The target was the sulfur reduction protein DsrE from Verrucomicrobiota, possibly one domain of it: MEQEQVPKARKLGILISVAPTHASFHHGLQLAAAALTAKDEVYLYCLDDAVAGVEDQRVQTLRGHGLRLFACAYACQRRKIVPGENALYGGLTLLNDVMSATDRFVSFN

The starting binder was a 90-residue miniprotein: QSLLDRTFDKVNEKKKEAKSLEDAKDFLNFVKKEYKKFEMPDYFFEIIDKLIELIEKDKEKFEIFLKELKKTPKSEIGPFIFKMYKKFNN

A model of the two together, with the target as the first chain:
């Protein structure tokens, strides 16, 4: 019954660019949660209005479960959000690196 | 291996070498150098400089820094920098 061999973990990248109150933000988190349950390595990059969601309890709960969280430093600056300890903040070069590090990449806008 | 993962691995290897105050300072300067390509906020680099100063001046802070650093996964080094600054600069 039990399969002994575990497939190599897949790396899923998720971009969210909408505010935490938007349905697409929730949908992106649902995908992240499902992927984490499937033992994927999950990378979430918050762009534009999504940077307001770094401190969102849903996001930080997922981070406690292994979600790798990234956020756009420029978007934070424009919105007067101070970067802190709850994500890795960087620019579009960091986003490009996340995209290059993942096997699949999807966006929620 | 992606550039992101290579960067995390390099920093993690530098972390493993950190035993002395000079090693911890070298580690912090190494993160500062390696993370420039991520376009980190300028405040991040200012925090690193302030952390170096804080652990130089206070042996207890150095020992806490090293203990917490050893527990920190390679992907969490960036957030760790902010966390330690917040802890020591209350």
């Amino acid at each position: 019954m039990e399969q002994e061999q575990v497939p190599k973990a897949r790396k899923l990248g998720i971009l969210i660019s909408v505010a935490p109150t938007h349905a697409s933000f929730h949908h992106g988190l649902q995908l992240a949660a499902a992927a984490l349950t499937a033992k994927d390595e999950v990378y979430l990059y918050c762009l534009d209005d999504a940077v307001a969601g770094v401190e969102d309890q849903r996001v930080q709960t997922l981070r406690g479960h292994g979600l790798r969280l990234f956020a756009c430093a420029y978007a934070c600056q424009r919105r007067k959000i101070v970067p802190g300890e709850n994500a890795l903040y960087g620019g579009l070069t960091l986003l490009n690196d996340v995209m290059s590090a993942t096997d699949r990449f999807v966006s929620f806008n | 291996q992606s550039l992101l993962d290579r960067t995390f691995d390099k920093v993690n290897e530098k972390k493993k070498e950190a035993k002395s105050l000079e090693d911890a300072k070298d580690f912090l300067n190494f993160v500062k150098k390696e993370y420039k390509k991520f376009e980190m906020p300028d405040y991040f680099f200012e925090i690193i400089d302030k952390l170096i100063e804080l652990i130089e001046k206070d042996k207890e802070k150095f020992e806490i820094f090293l203990k917490e650093l050893k527990k920190t996964p390679k992907s969490e080094i960036g957030p760790f920098i902010f966390k330690m600054y917040k802890k020591f600069n209350n």

On the target, the site combined a helical patch from L92 to A101, a strand and loop stretch from V82 to G91, and neighbors including K11, Y43, R63 and R68. All the structures and binding effects we will discuss were computational predictions, with no experiment behind them.

## L4→Y

We began in the binder's first helix, where L4 packed against target Y43, D97, V98 and A101. L4→Y ranked far lower than the start. No reliable pose emerged, suggesting that this largely nonpolar patch could not accommodate a bulky ring with a hydroxyl.

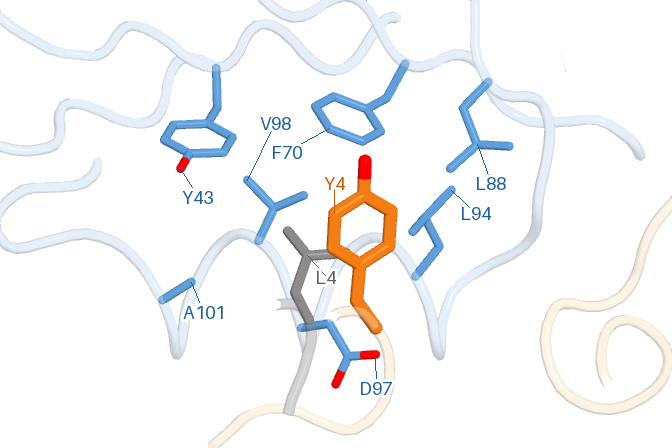
L4→Y near target Y43, V98 and A101, with the old side chain gray, the new one orange and target residues blue. Dashes in these pictures mark polar contacts in a single prediction; a bond that most other predictions lack is treated as absent in the text.

## F82→L

Binder F82, in helix 5, lay across target P83, G84 and E85. F82→L was computed to be strongly unfavorable. Leucine kept only E85, and binder P41 lost target P83 and Y89, although binder Y43 and S75 gained contacts. The branched side chain may have fitted this loop poorly.

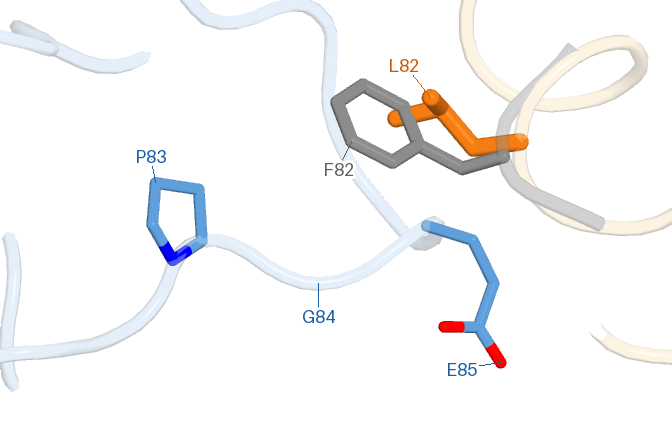
F82→L beside target P83, G84 and E85.

## L3→S

Binder L3, in helix 1, only grazed target D97. L3→S ranked higher and became the current lead. Serine also just grazed D97, while binder S75 gained packing against target R68. A small polar group plausibly suited an acidic neighbor better, though the contacts offered little explanation.

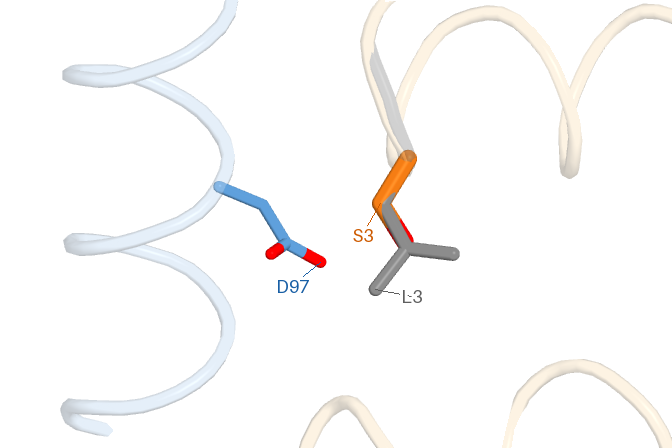
L3→S beside target D97.

## Y35→D + E39→D + G78→T

Binder Y35 packed on target L88, which G78 merely brushed, and E39 hydrogen-bonded to T93 and the backbone of L92 and T93. Y35→D + E39→D + G78→T was far inferior by the score. With no dependable pose, the cause stayed uncertain; putting charge beside leucine and shortening E39 were both suspects.

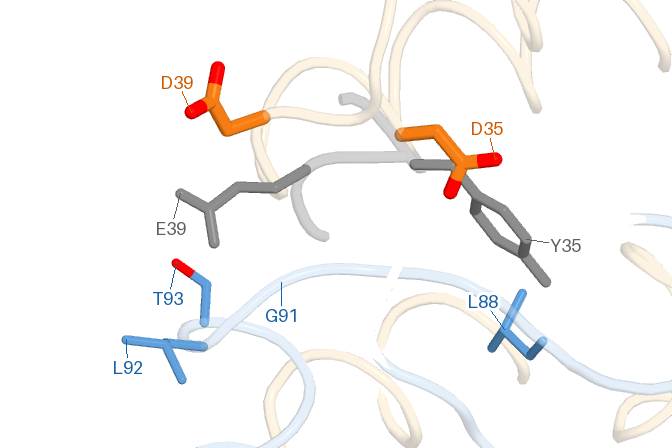
E39→D and Y35→D laid onto the earlier pose, near target L88, G91, L92 and T93.

## L4→S + S75→G + E76→D

Binder L4 covered the patch around target V98, while in a binder loop S75 rested on target R68 and E76 formed a salt bridge with R63. L4→S + S75→G + E76→D ranked much lower. S4 made no stable contact, G75 and D76 only skimmed the target, and the bridge disappeared. Smaller side chains probably lacked the reach, but their effects could not be separated.

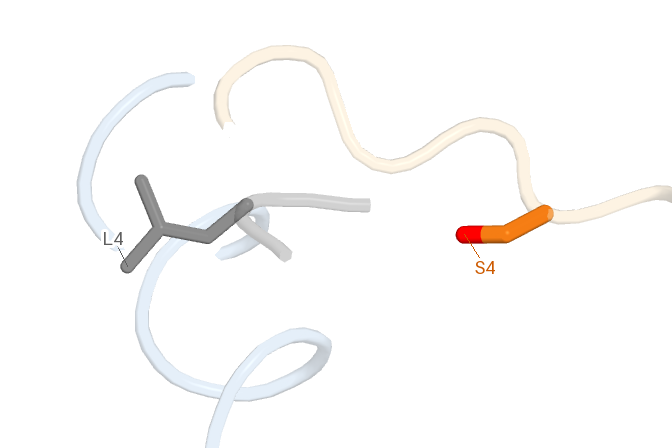
L4→S, with the old binder laid onto the new pose and no target residue close enough to draw.

## F38→N + E39→Q + K83→E

Binder F38 packed on target L94 and shared a backbone hydrogen bond with G91. E39 bonded around target T93, and K83 lay against target E85. F38→N + E39→Q + K83→E was computed to be highly unfavorable. The complex could not be placed with confidence. Losing the ring, neutralizing E39 or setting one acid beside another could each have contributed.

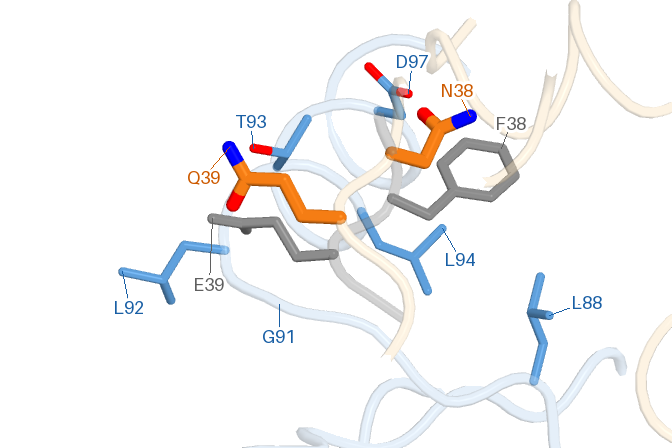
E39→Q and F38→N laid onto the earlier pose, near target G91, T93 and L94.

## F8→Y + F82→Y + K83→N

Binder F8 packed on target L88, F82 on P83 through E85, and K83 on E85. F8→Y + F82→Y + K83→N ranked about level with the current lead and was not kept. Y82 preserved the ring's contacts, N83 hydrogen-bonded to E85, and Y8 only brushed target F70 and L88. Small gains and losses may have cancelled.

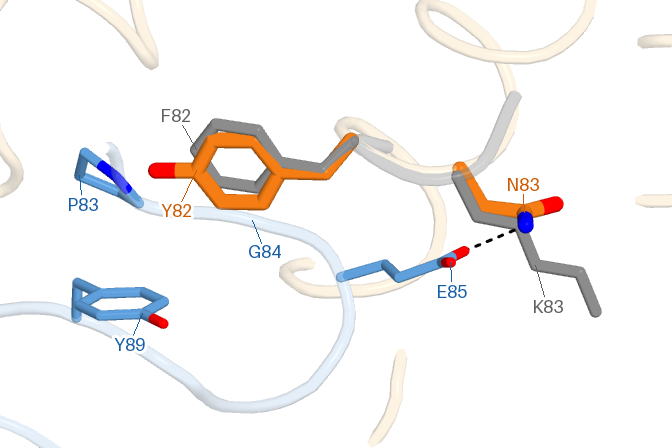
F82→Y and K83→N beside target P83, G84, E85 and Y89.

## F82→M

F82→M again replaced the binder ring lying over target P83, G84 and E85. The score was essentially unchanged, and F82 stayed. Like leucine, methionine kept only E85, though binder D5 gained a hydrogen bond to target Y43 and F8 reached F70. Its flexible chain may have adapted better than leucine's, but the local contacts did not explain the difference.

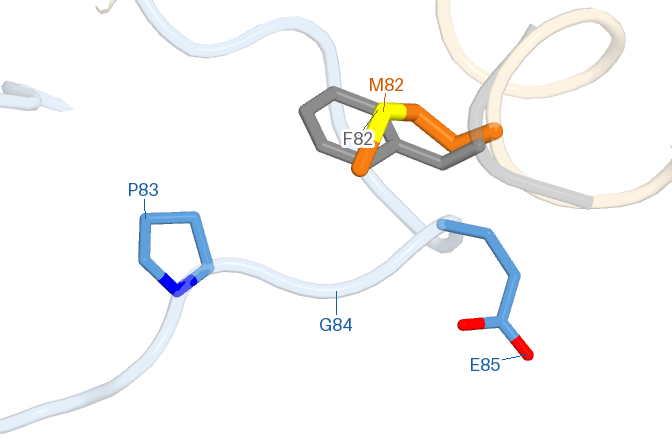
F82→M beside target P83, G84 and E85.

## D5→G + F82→W + K83→E

Binder D5 formed a salt bridge with target K11, while F82 and K83 both met target E85. D5→G + F82→W + K83→E ranked far below the current lead. There was no trustworthy pose to inspect. Both variants carrying K83→E fared badly, consistent with repulsion from E85, but a helix-weakening glycine or an oversized ring could also have been responsible here.

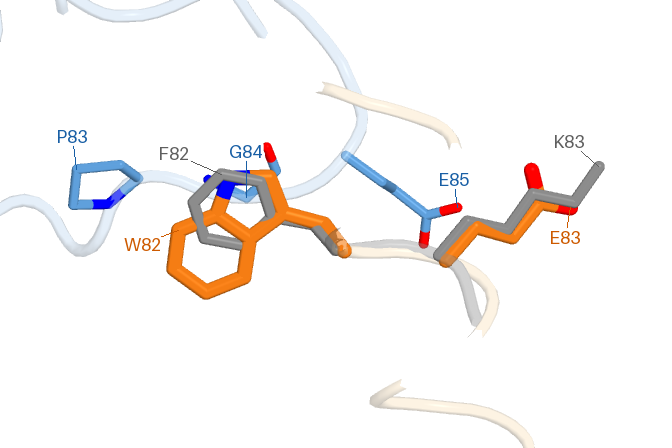
F82→W and K83→E laid onto the earlier pose, near target P83, G84 and E85.

## E76→F

Binder E76 paired its charge with target R63. E76→F was markedly inferior by the score. Phenylalanine packed against the arginine but could not form the salt bridge, and binder E39 lost some of its hold on target T93. The charge pair apparently mattered more than simple contact.

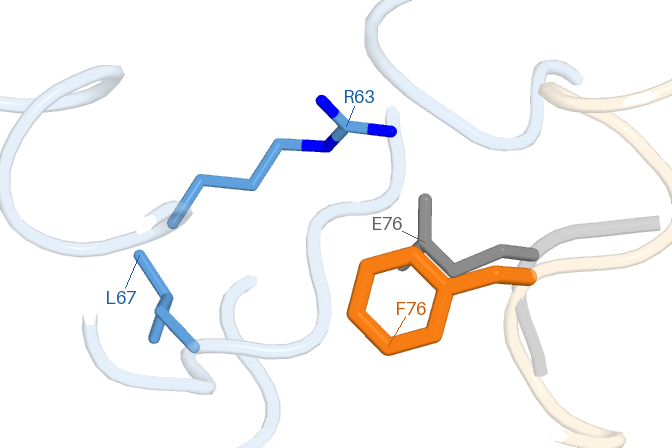
E76→F near target R63 and L67.

## P79→I

In the current lead, binder P79 of helix 5 nestled against target E85, A87 and L88. P79→I was computed to be strongly unfavorable. Isoleucine touched target N86 and A87 instead, and binder F8, P41 and F82 all lost packing. Its branched bulk probably displaced the neighboring interface.

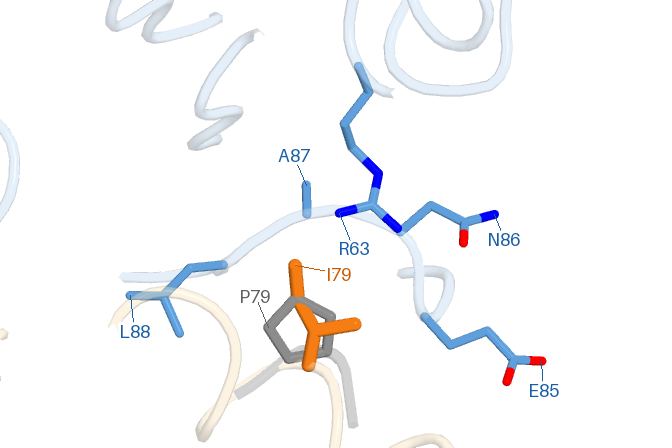
P79→I near target E85, N86, A87 and L88.

## P79→A

P79→A put a smaller residue in place of the binder proline on target E85, A87 and L88. It ranked lower, though less severely than isoleucine. Alanine retained only E85, while binder F8 gained target F70. A methyl group likely covered too little of the surface that the proline ring had filled.

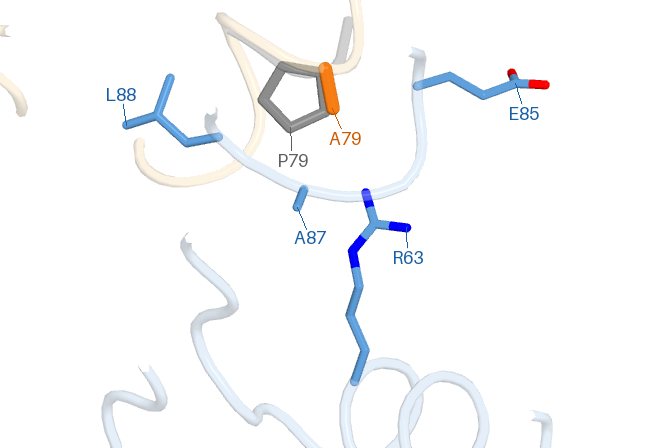
P79→A near target E85, A87 and L88.

## D5→E

D5→E lengthened the binder acid that paired with target K11. The ranking hardly moved, so D5 remained. Glutamate traded K11 for a salt bridge with target R68 and a hydrogen bond to target Y43, but it also approached the negative charge of target E41. These effects may have balanced.

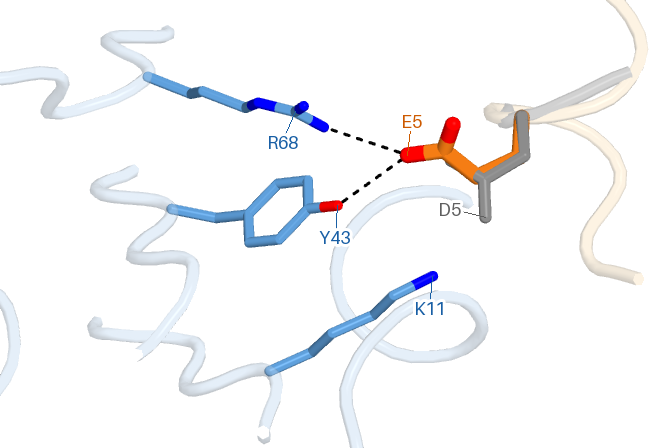
D5→E near target K11, Y43 and R68.

## K86→R

Binder K86, in helix 5, formed a salt bridge with target E85. K86→R was computed to be roughly neutral and was not carried forward. Arginine made the same bridge, suggesting that either positive side chain could serve.

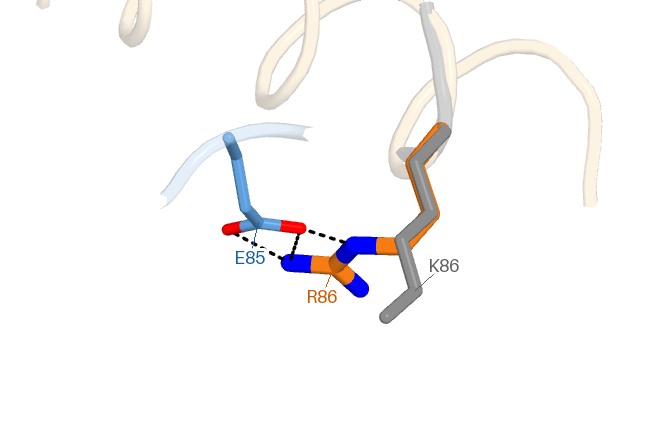
K86→R beside target E85.

## P41→I

Binder P41 sat in a loop against target A73, P83 and Y89. P41→I was inferior by the score. Isoleucine reached only P83. Proline's compact ring probably fitted this nonpolar cluster better, and may also have held the binder loop in shape.

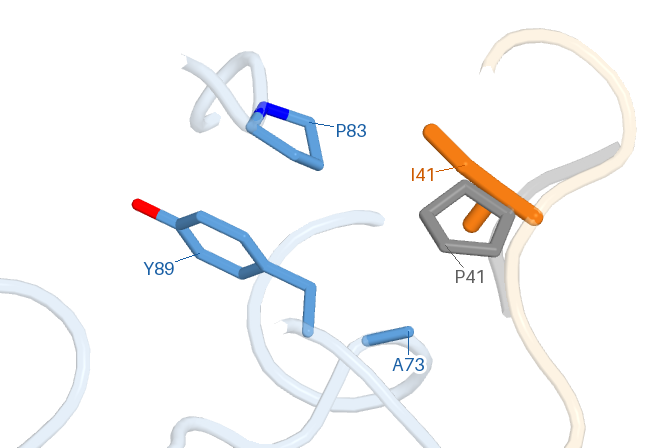
P41→I near target A73, P83 and Y89.

## F38→Y + Y43→N + P79→G

Binder F38 packed on target L94, binder Y43 packed on and hydrogen-bonded to target P83, and P79 met target E85, A87 and L88. F38→Y + Y43→N + P79→G ranked higher and became the current lead.

Y38 kept the backbone bond to G91 and the packing on L94, extended onto T93 and D97, and hydrogen-bonded to D97, as binder S3 now did too. N43 had no persistent contact, G79 only grazed the target, and E39 lost some contacts. The tyrosine hydroxyl was a plausible source of the gain, but it was never tested alone.

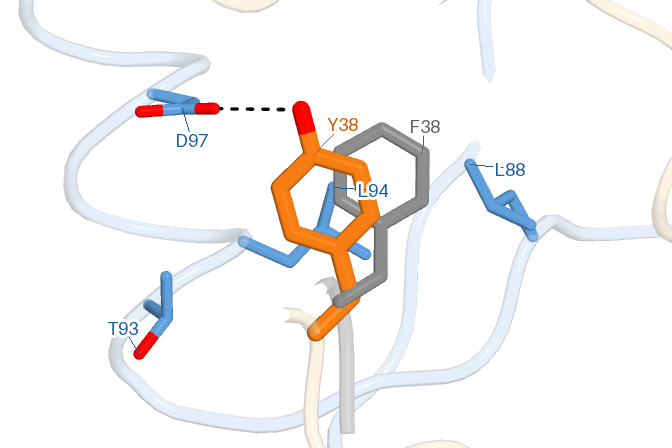
F38→Y near target L88, T93, L94 and D97.

## G79→P

Binder G79 made only glancing contact with target E85 and A87. G79→P, restoring the original residue, was computed to be favorable and became the current lead. Proline again packed on E85, A87 and L88, and binder N43 gained a hydrogen bond to the backbone of target P83. The previous variant had evidently advanced despite its glycine, which probably left this surface uncovered.

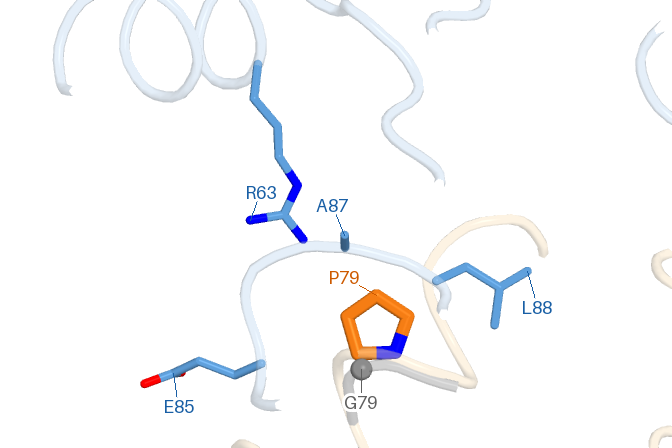
G79→P near target E85, A87 and L88.

## What the target wants

The best design overall carried L3→S + F38→Y + Y43→N. It ranked far higher than the start and had a confidently predicted interface.

Its sequence was: QSSLDRTFDKVNEKKKEAKSLEDAKDFLNFVKKEYKKYEMPDNFFEIIDKLIELIEKDKEKFEIFLKELKKTPKSEIGPFIFKMYKKFNN

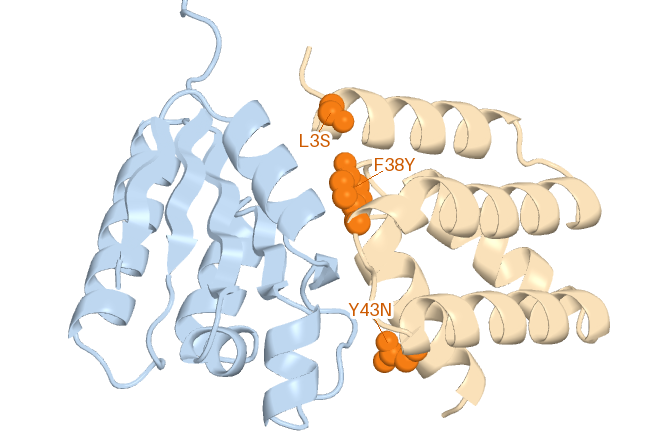
The final complex, with the target pale blue, the binder pale orange and the side chains that differ from the start as orange spheres.

The predictions favored nonpolar side chains of closely matched size: binder L4 on the patch around target V98, P41 against target A73, P83 and Y89, and P79 against A87 and L88. Binder F8, Y35 and M40 also covered L88, though none was varied alone. Position 82 accepted phenylalanine or methionine, and tyrosine within a combination.

Around that packing, they favored hydrogen-bond donors facing target D97, namely binder S3 and Y38, with Y38 supported only alongside N43. Binder residues 38 and 39 held the target's G91 to T93 segment through hydrogen bonds. The preferred charges were complementary: glutamate at 76 for target R63, either acid at 5 for K11 or R68, and lysine or arginine at 86 for E85.

The predictions argued against tyrosine at 4, leucine at 82, phenylalanine at 76 and each tested replacement of the prolines at 41 and 79. On weaker evidence from combined substitutions, they also discouraged shrinking L4 or placing an acid at 83 beside target E85.